Side-chain swaps in a nanobody against a phosphopantetheine-binding protein

The site on this phosphopantetheine-binding protein from Actinomycetes posed a mixed chemical problem. Its largely helical surface placed phenylalanine, methionine and isoleucine side chains close to several carboxylates, so a binder had to cover nonpolar groups without leaving the nearby charges stripped of water and unpaired. All structures were predicted, and every binding outcome was computed from them rather than measured.

Target sequence: MDPRMAELLTPYLKFLNGRELAPDDSLRERGLDSMQSINVLFEIEDVFGVSLPDEDITDATFATGATLWTAVQAQLEREGVSS

Starting nanobody: EVQLLESGGGEVQPGGSLRLSCAASGFTVSSAPMSWYRQAPGKQREWVSTIATDGRLIYAESVKGRFTISRDNAKNTLYLQMSSLRAEDTAVYYCAKLVRSAYIPGLFENSWGQGTLVTVKP

Computed backbone of the complex, before any changes:
Amino acid sequence: MDPRMAELLTPYLKFLNGRELAPDDSLRERGLDSMQSINVLFEIEDVFGVSLPDEDITDATFATGATLWTAVQAQLEREGVSS
Amino acid sequence: EVQLLESGGGEVQPGGSLRLSCAASGFTVSSAPMSWYRQAPGKQREWVSTIATDGRLIYAESVKGRFTISRDNAKNTLYLQMSSLRAEDTAVYYCAKLVRSAYIPGLFENSWGQGTLVTVKP
């Protein structure tokens, strides 16, 4: 998982308690709710320069940092943006 | 100064329809992502729908197929058309503009309206 993914998620994770986010940590259990997921989506656009397709805007995609990074990485490849 | 004023709330029967409006001032509604949120009594505020600056429409799973977000740039107004309403849709509905936090680096937050109450009778 790109370190920038962990950094952008951290301000939204109110239950992380100063620990590092592990790629398989549940984002919901760390405090990300559905209200904040849409804000994270726009954060991803600012940081990585990509917009996730509608089919990737799901609870499954936002389950962990790893699942979210996988969707972002796939979109970066489709748009030809190197990160 | 950014101001958001919601209207159009009221009482409706299950299965009914309502259209909410959000009159914006101090910015153009197309210049930032605009959203609807709702808060039922005793619950946390939850995201409902967003229209991005490029016109992309995004919906929460719980409202897909029933609610439609739109905007009218000439009137500087955001809309939420609600149909097939259910008792669980009862909430105060808030218009929101996505903004950067002045206090927390790397955080988006929302500029909020006052809310408009939607009551779906049991």
């Amino acid at each position: 998982m790109d370190p920038r993914m962990a950094e952008l998620l951290t301000p939204y994770l109110k239950f992380l308690n100063g620990r590092e986010l592990a790629p398989d940590d549940s984002l919901r259990e760390r405090g990300l709710d559905s209200m904040q997921s849409i804000n994270v989506l726009f954060e991803i656009e600012d940081v990585f320069g990509v917009s996730l397709p509608d089919e990737d805007i799901t609870d499954a995609t936002f389950a962990t940092g790893a699942t979210l990074w996988t969707a972002v990485q796939a979109q970066l490849e489709r748009e030809g943006v190197s990160s | 100064e950014v101001q958001l004023l919601e209207s159009g709330g009221g009482e409706v029967q299950p299965g009914g329809s309502l259209r909410l409006s959000c009159a914006a001032s101090g910015f153009t509604v197309s210049s930032a992502p605009m959203s609807w949120y709702r808060q039922a009594p005793g619950k946390q505020r939850e995201w409902v729908s967003t229209i991005a600056t490029d016109g992309r429409l995004i919906y929460a799973e719980s409202v897909k197929g029933r609610f439609t977000i739109s905007r009218d740039n000439a009137k500087n107004t955001l809309y939420l058309q609600m149909s097939s309403l259910r008792a669980e849709d009862t909430a105060v509905y808030y218009c929101a503009k996505l903004v950067r936090s002045a206090y927390i680096p790397g955080l988006f937050e929302n500029s909020w309206g006052q809310g408009t109450l939607v009551t779906v009778k049991p």

Residues were numbered sequentially along each chain, without an antibody numbering scheme. Every swap was in the nanobody, and each round began from the incumbent, the best design up to that point.

Round 1 tested Thr50Phe + Arg100Lys + Glu109Lys. Thr50 in CDR2 had rested against target Phe42, while in CDR3 Arg100 had formed salt bridges with target Glu43 and Asp46, and Glu109 had grazed target Asn39. The modelled interface deteriorated sharply, and the starting design was kept. No reliable pose emerged. Crowding at position 50 or weaker salt bridges could have been responsible.

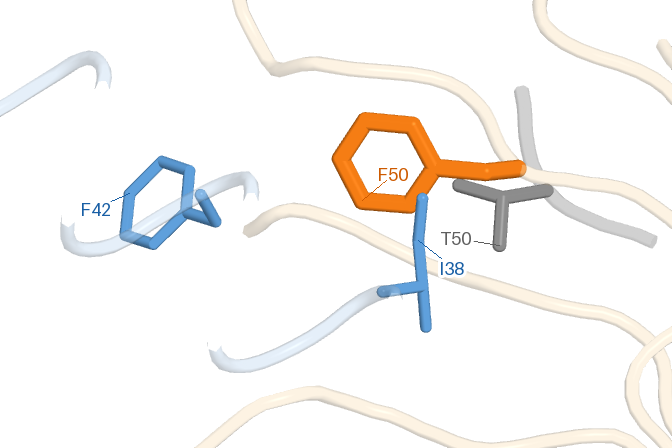
Thr50Phe is shown near target Ile38 and Phe42, with the old side chain gray, the new one orange and target residues blue. Only one of the repeated predictions is pictured each time, with dashes for its possible hydrogen bonds; only those that persist from model to model count as bonds in the text.

Round 2 made the single swap Arg100Trp, replacing the partner of target Glu43 and Asp46. It was predicted to diminish binding and was dropped. The variant could not be placed with confidence, but a neutral indole cannot form salt bridges, which suggested that this acidic patch favored a positive charge.

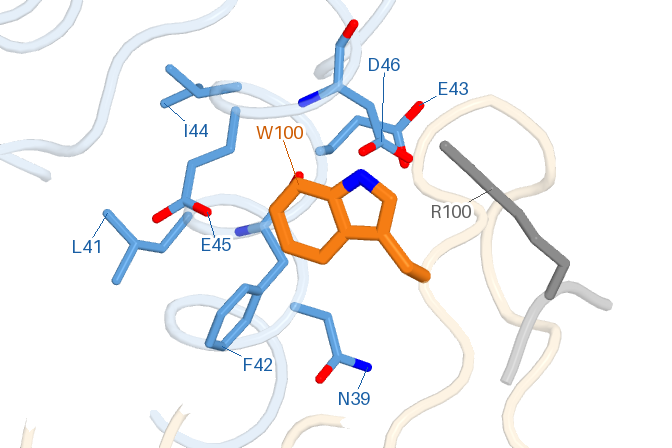
Arg100Trp is overlaid on the earlier pose, near target Phe42, Glu43 and Asp46.

Round 3 combined Ser31Thr + Phe108Leu + Asn110Gln. Ser31 in CDR1 had no lasting contact. In CDR3, Phe108 had lain against target Asn39, Phe42 and Glu43, its backbone hydrogen-bonded to Tyr12 and Asn39, and Asn110 had brushed target Asn39. Predicted binding was essentially unchanged, so the incumbent stayed. Leu108 kept the same contacts and Gln110 hydrogen-bonded to target Asn39, suggesting that position 108 did not require a ring.

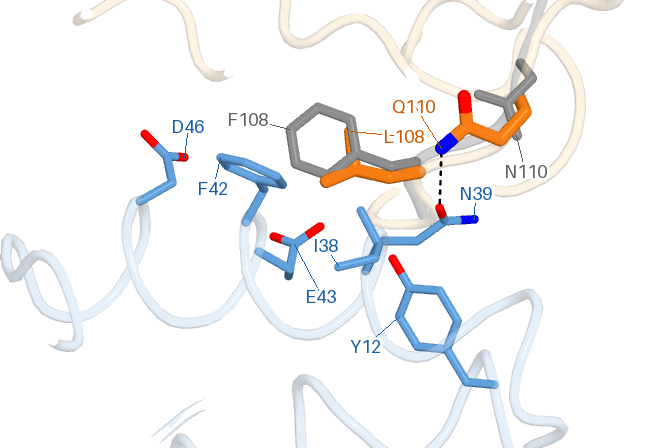
Phe108Leu + Asn110Gln are shown with target Tyr12, Asn39, Phe42 and Glu43.

Round 4 introduced Ile58Trp + Leu98Ile + Ala102Glu. Ile58 in CDR2 had touched target Ile38 and Ile57; in CDR3, Leu98 had touched target Asn39 and Phe42, and Ala102 had no regular partner. The modelled interface improved, and this variant became the incumbent. Trp58 kept both isoleucine contacts, reached target Leu41, Phe42 and Asp54, and hydrogen-bonded to the backbone of target Leu52. The backbone of binder Tyr59 gained a bond to target Asp54. Ile98 retained only target Phe42, and Glu102 stayed free. The broad indole with its NH donor was the likeliest contributor, although it was not tested alone.

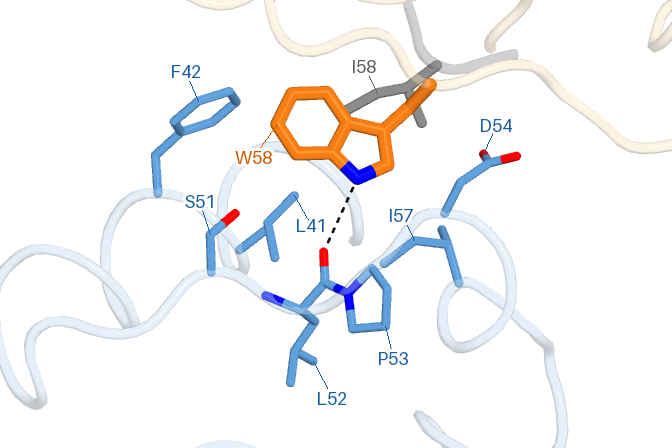
Ile58Trp is shown among target Leu41, Phe42, Leu52, Asp54 and Ile57.

Round 5 tested Asn110Asp, at a residue that only skimmed target Asn39. The swap was predicted to diminish binding greatly and was discarded. No dependable pose was found. Since the two side chains are almost the same shape, repulsion from the acidic target was a plausible cause.

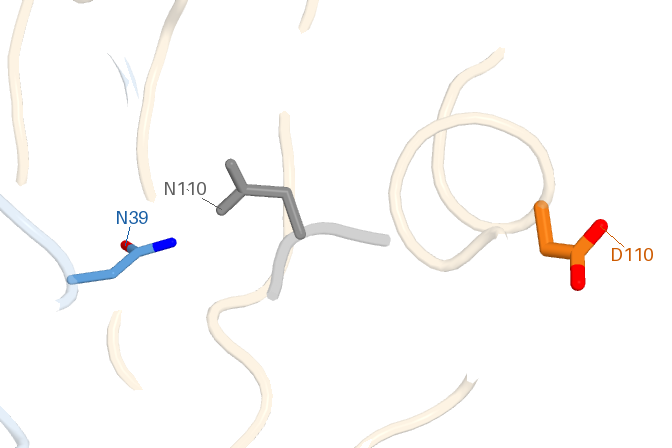
Asn110Asp is superimposed on the earlier pose beside target Asn39.

In round 6, Thr50Leu replaced a residue then lying against target Ile38 and Phe42. The modelled interface deteriorated severely, and threonine was retained. The complex had no well-defined arrangement; leucine may have been too bulky for the space, despite suiting its nonpolar character.

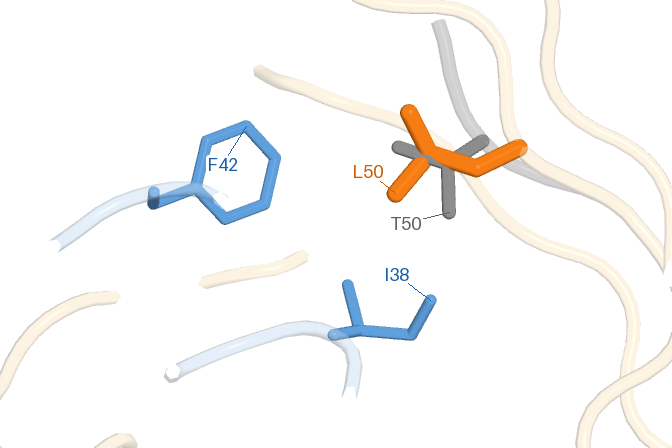
Thr50Leu is shown next to target Ile38 and Phe42.

Round 7 altered CDR2 with Thr50Ile + Arg56Ser + Leu57Asn. Thr50 had contacted target Ile38 and Phe42, Arg56 had paired with target Glu45 and hydrogen-bonded to Ser51, and Leu57 had just reached target Asp54. Predicted binding diminished steeply, leaving the incumbent in place. With no trustworthy pose, added bulk at position 50 and loss of the arginine's charge both remained possible explanations.

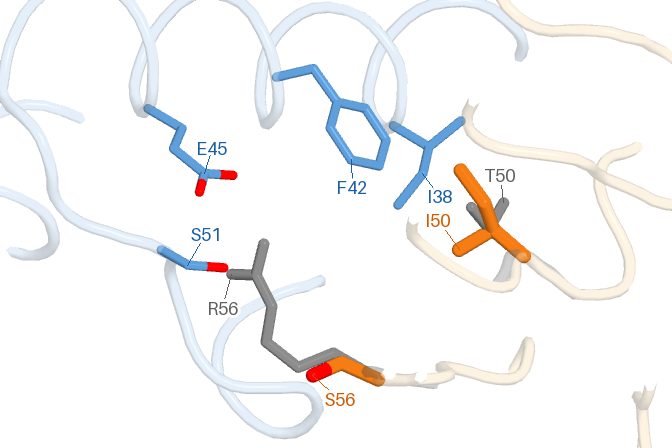
Arg56Ser + Thr50Ile are laid onto the earlier pose with target Ile38, Phe42, Glu45 and Ser51.

Round 8 tried Leu107Ile in CDR3, where leucine had leaned on target Pro11 and Tyr12. The modelled interface held level, and the swap was not adopted. Ile107 lost those contacts, while binder Glu61 picked up target Thr58 and Asp59. Either the leucine contributed little or shifts elsewhere compensated.

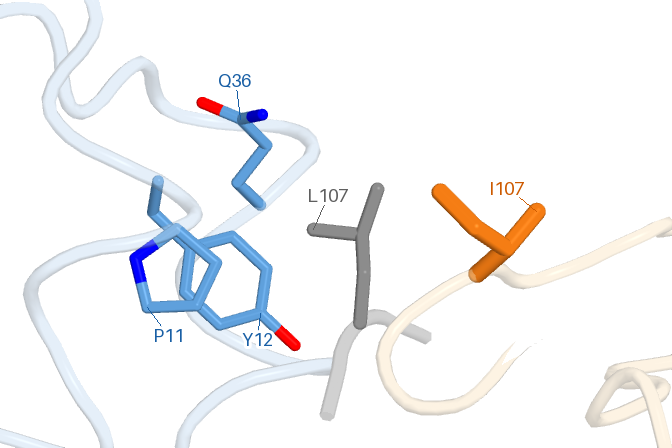
Leu107Ile is shown near target Pro11, Tyr12 and Gln36.

Round 9 examined Tyr59Arg, at a CDR2 residue whose backbone hydrogen-bonded to target Asp54. Predicted binding hardly moved, and tyrosine stayed. Arg59 preserved that bond and added a salt bridge to the same aspartate, but binder Lys64 lost its own bridge there, so one ion pair apparently replaced another.

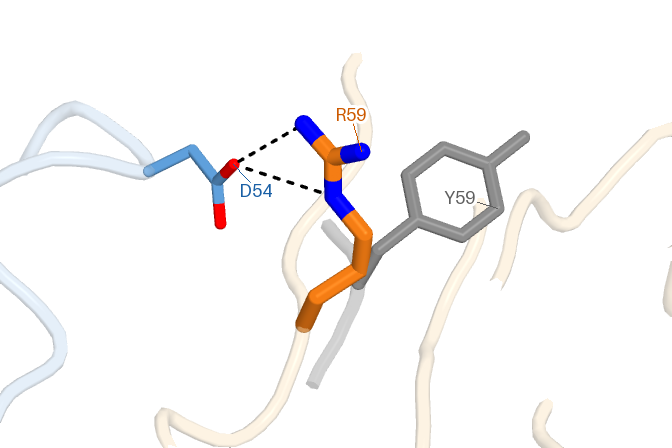
Tyr59Arg is shown beside target Asp54.

Round 10 brought together Ala52Lys + Glu109Gln + Asn110Gln. Ala52 in CDR2 had touched target Phe42, and the other two had marginal contact with target Asn39. The set was predicted to boost binding and was carried forward. Lys52 still met target Phe42, hydrogen-bonded to Ser51 and took over the Glu45 salt bridge from binder Arg56. Neither glutamine made a firm contact. Lysine's hydrocarbon stem and charged tip seemed suited to this boundary between nonpolar and acidic surface, though removing the charge of Glu109 may also have helped.

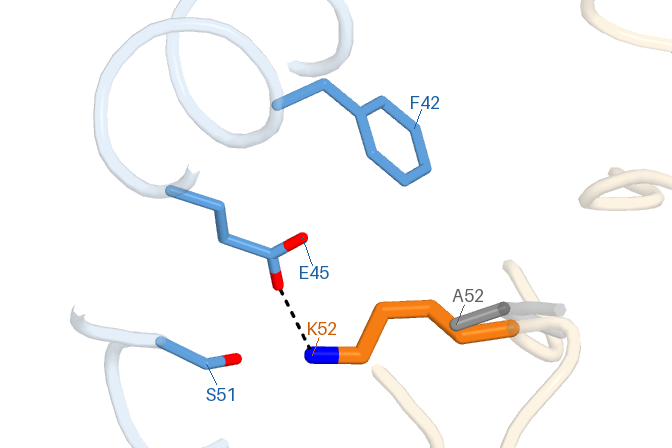
Ala52Lys is shown with target Phe42, Glu45 and Ser51.

Round 11 applied Ser31Thr alone, at a position with no stable target contact. The modelled interface was about as good as before, and the incumbent stood. Threonine also found no partner, which probably explained the indifference.

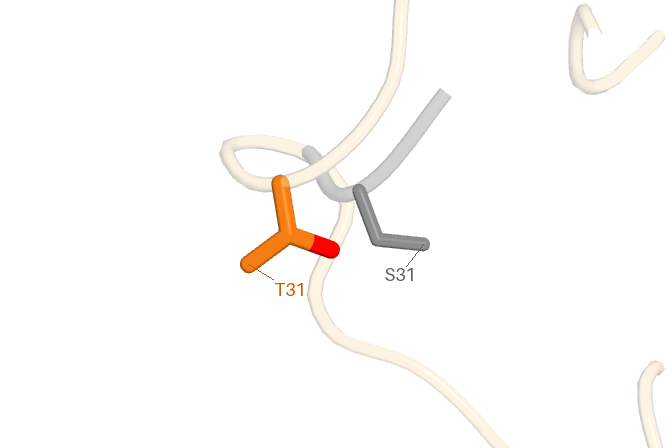
Ser31Thr is shown with no target residue close enough to draw.

Round 12 tested Tyr59Leu + Pro105Asn + Phe108Tyr. Tyr59 had its backbone bond to target Asp54, Pro105 in CDR3 had grazed target Glu43, and Phe108 had covered target Asn39 and Phe42. Predicted binding stayed comparable, and none was kept. Leu59 retained the backbone bond, Asn105 had no lasting contact, and Tyr108 added contacts including a hydrogen bond to target Asp46. The cost of dehydrating those polar groups may have offset the gain.

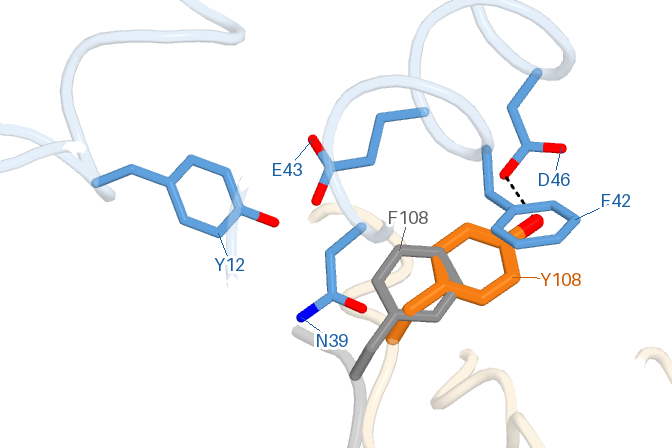
Phe108Tyr is shown among target Tyr12, Asn39, Phe42, Glu43 and Asp46.

Round 13 combined Thr50Phe + Tyr59Glu + Ile98Met. Thr50 by then lightly touched target Ile38 and Phe42, Tyr59 bonded to target Asp54, and Ile98 sat against target Phe42. The modelled interface deteriorated greatly, and the set was rejected. No credible pose resulted. Bulk at position 50 was again suspect, as was a carboxylate beside target Asp54; the methionine's effect could not be separated.

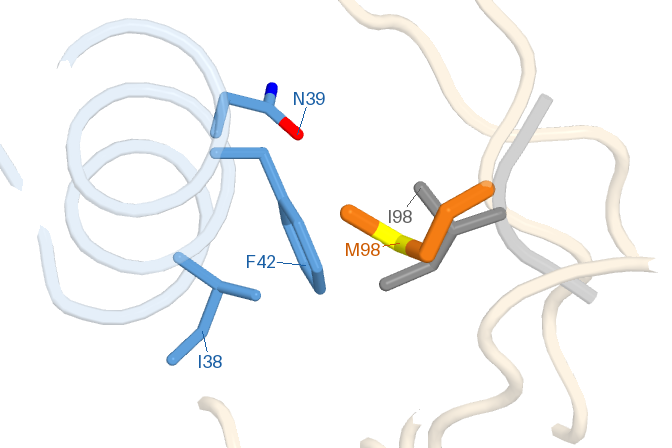
Ile98Met is shown near target Ile38, Asn39 and Phe42.

Round 14 made Leu57Ile + Trp58Arg + Tyr59Val. Trp58 had spanned target Ile38, Leu41, Phe42, Asp54 and Ile57 and bonded to the Leu52 backbone, while both its neighbors met target Asp54. Predicted binding diminished drastically, so the incumbent remained. The pose was uncertain, but arginine probably made a poor substitute for the indole on this largely nonpolar patch, even on an acidic target.

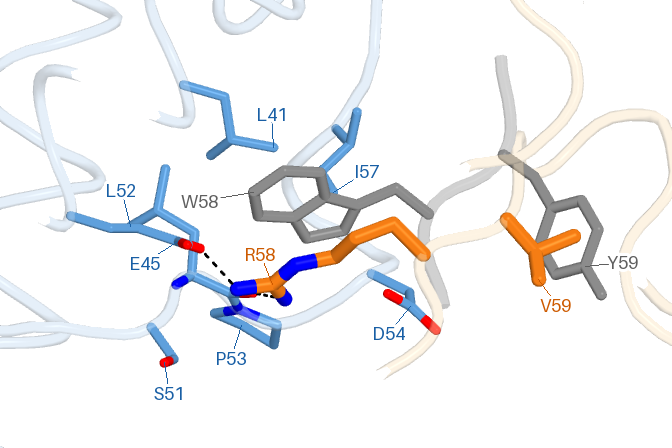
Trp58Arg + Tyr59Val are shown with target Leu41, Leu52, Asp54 and Ile57.

Round 15 restored starting residues through Lys52Ala + Trp58Ile + Ile98Leu. All three outgoing side chains had touched target Phe42, with Lys52 also engaging target Glu45 and Ser51, and Trp58 its broad patch. The modelled interface deteriorated, and the reversions were dropped. Ala52 lost the polar contacts and Ile58 reached only target Ile57, although Leu98 regained target Asn39. This supported the value of the lysine and tryptophan without isolating either.

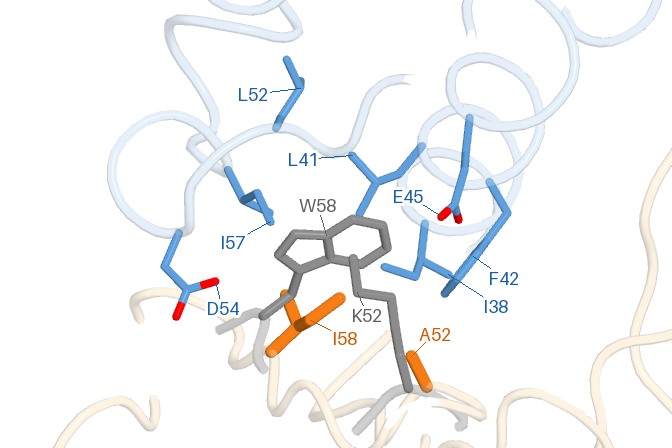
Trp58Ile + Lys52Ala are shown near target Leu41, Phe42, Glu45 and Ile57.

Round 16 tried Leu57Ile + Trp58Leu + Gln110Pro, replacing the indole between target Phe42 and Ile57 and two residues in faint contact with target Asp54 and Asn39, respectively. The set was predicted to diminish binding heavily and was not retained. No convincing pose was obtained. Leucine lacks tryptophan's reach and side-chain donor, and proline may have distorted CDR3.

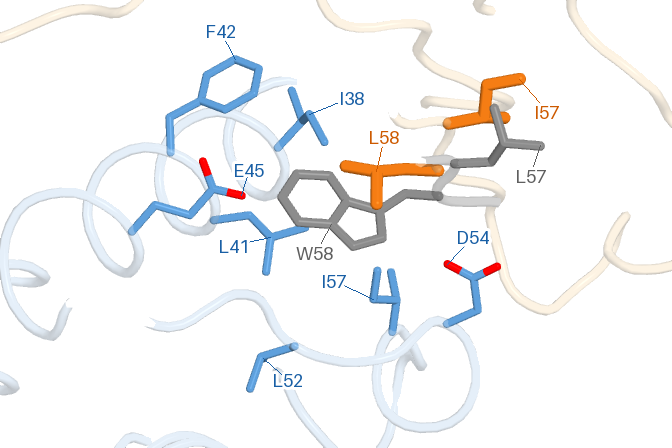
Trp58Leu + Leu57Ile are shown with target Phe42, Leu52, Asp54 and Ile57.

Round 17 tested Val29Ile, at a CDR1 residue without a consistent target partner. The modelled interface neither improved nor deteriorated appreciably, and valine stayed. Isoleucine likewise remained clear of the target, so its extra carbon presumably mattered little.

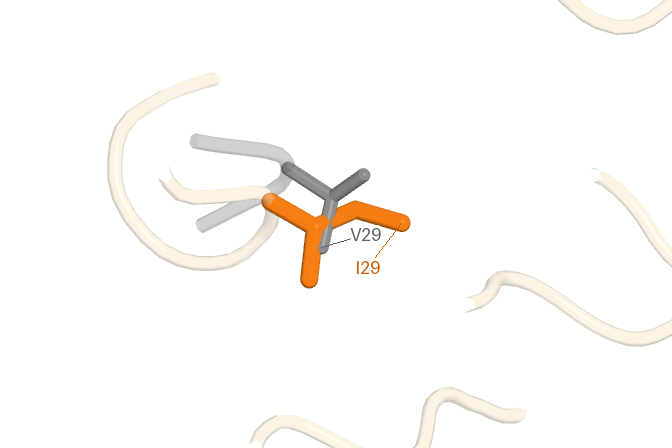
Val29Ile is shown with no target residue within drawing range.

Round 18 introduced Thr50Met + Lys52Leu + Gln110Thr. Thr50 had skimmed target Ile38 and Phe42, Lys52 had engaged target Phe42, Glu45 and Ser51, and Gln110 had brushed target Asn39. The modelled interface deteriorated sharply, and the incumbent was kept. Met50 pressed against target Ile38 and Phe42, while binder Trp58 lost the former and binder Ile98 the latter. Leu52 kept only target Phe42, and Thr110 had no steady partner. Methionine may have displaced its neighbors, compounding the loss of lysine's polar contacts.

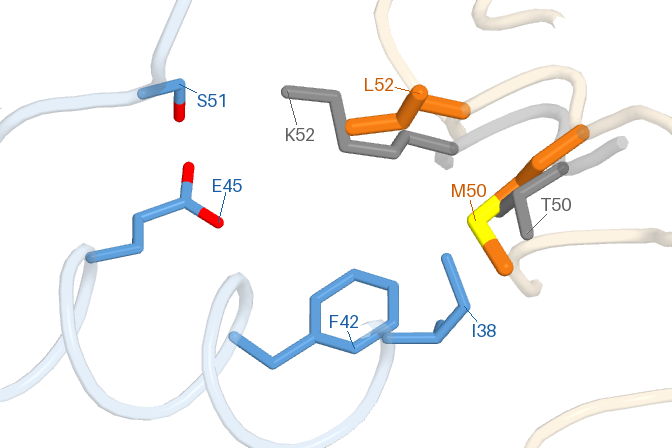
Lys52Leu + Thr50Met are shown with target Ile38, Phe42, Glu45 and Ser51.

Round 19 made the swap Pro33Lys in CDR1, where proline had rested on target Phe42. It was predicted to boost binding greatly, and the variant became the incumbent. Lys33 touched the same phenylalanine and formed no salt bridge, so its own contacts did not explain the gain. Elsewhere, binder Thr50 regained target Phe42 and binder Arg100 regained target Glu43, while some other contacts lapsed. Longer-range attraction to the acidic surface or a more flexible loop might have contributed.

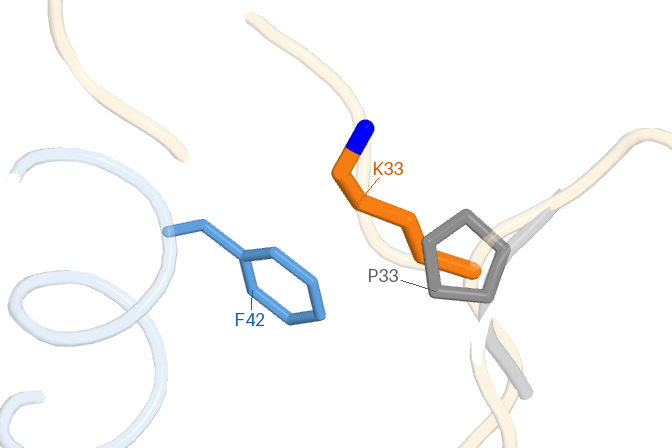
Pro33Lys is shown against target Phe42.

The best design overall was that of round 19, carrying Pro33Lys + Ala52Lys + Ile58Trp + Leu98Ile + Ala102Glu + Glu109Gln + Asn110Gln. Its interface was modelled with confidence, and its predicted binding was far better than that of the starting nanobody.

Final sequence: EVQLLESGGGEVQPGGSLRLSCAASGFTVSSAKMSWYRQAPGKQREWVSTIKTDGRLWYAESVKGRFTISRDNAKNTLYLQMSSLRAEDTAVYYCAKIVRSEYIPGLFQQSWGQGTLVTVKP

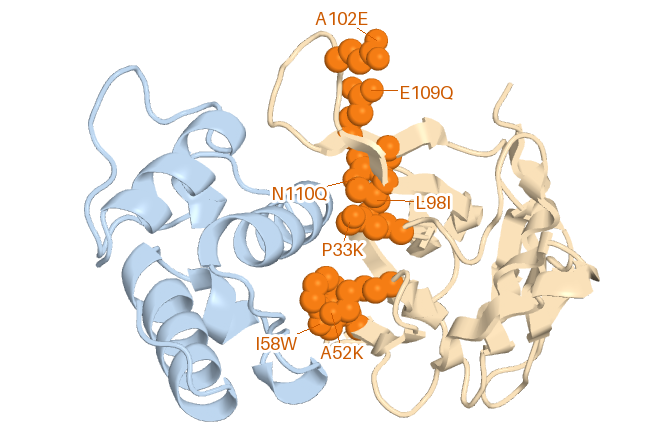
The final complex is shown with the target pale blue, the binder pale orange and side chains that differ from the start as orange spheres.

The predictions favored a binder that surrounded target Phe42, using positions 33, 50, 52, 58, 98 and 108, and offered positive charge to the adjoining carboxylates. Lysine at 33 was the only gain traced to a single swap. Grouped swaps pointed to tryptophan at 58, for broad nonpolar coverage and a bond to the target backbone, and to lysine at 52, which reached target Glu45. Arginine at 100 served target Glu43 and Asp46, and position 50 did best as a small threonine. Isoleucine at 98 and the framework residues Tyr37, Trp47 and Trp112 extended the nonpolar contact, while binder Lys64 paired with target Asp54.

Binder positions 29, 31 and 107 tolerated conservative swaps, 108 accepted leucine or tyrosine, and 59, which bonded through its backbone, accepted arginine or leucine. The predictions disfavored aspartate at 110, tryptophan at 100, and every variant that enlarged Thr50 or replaced Trp58 or Lys52, although most of those variants also carried other swaps.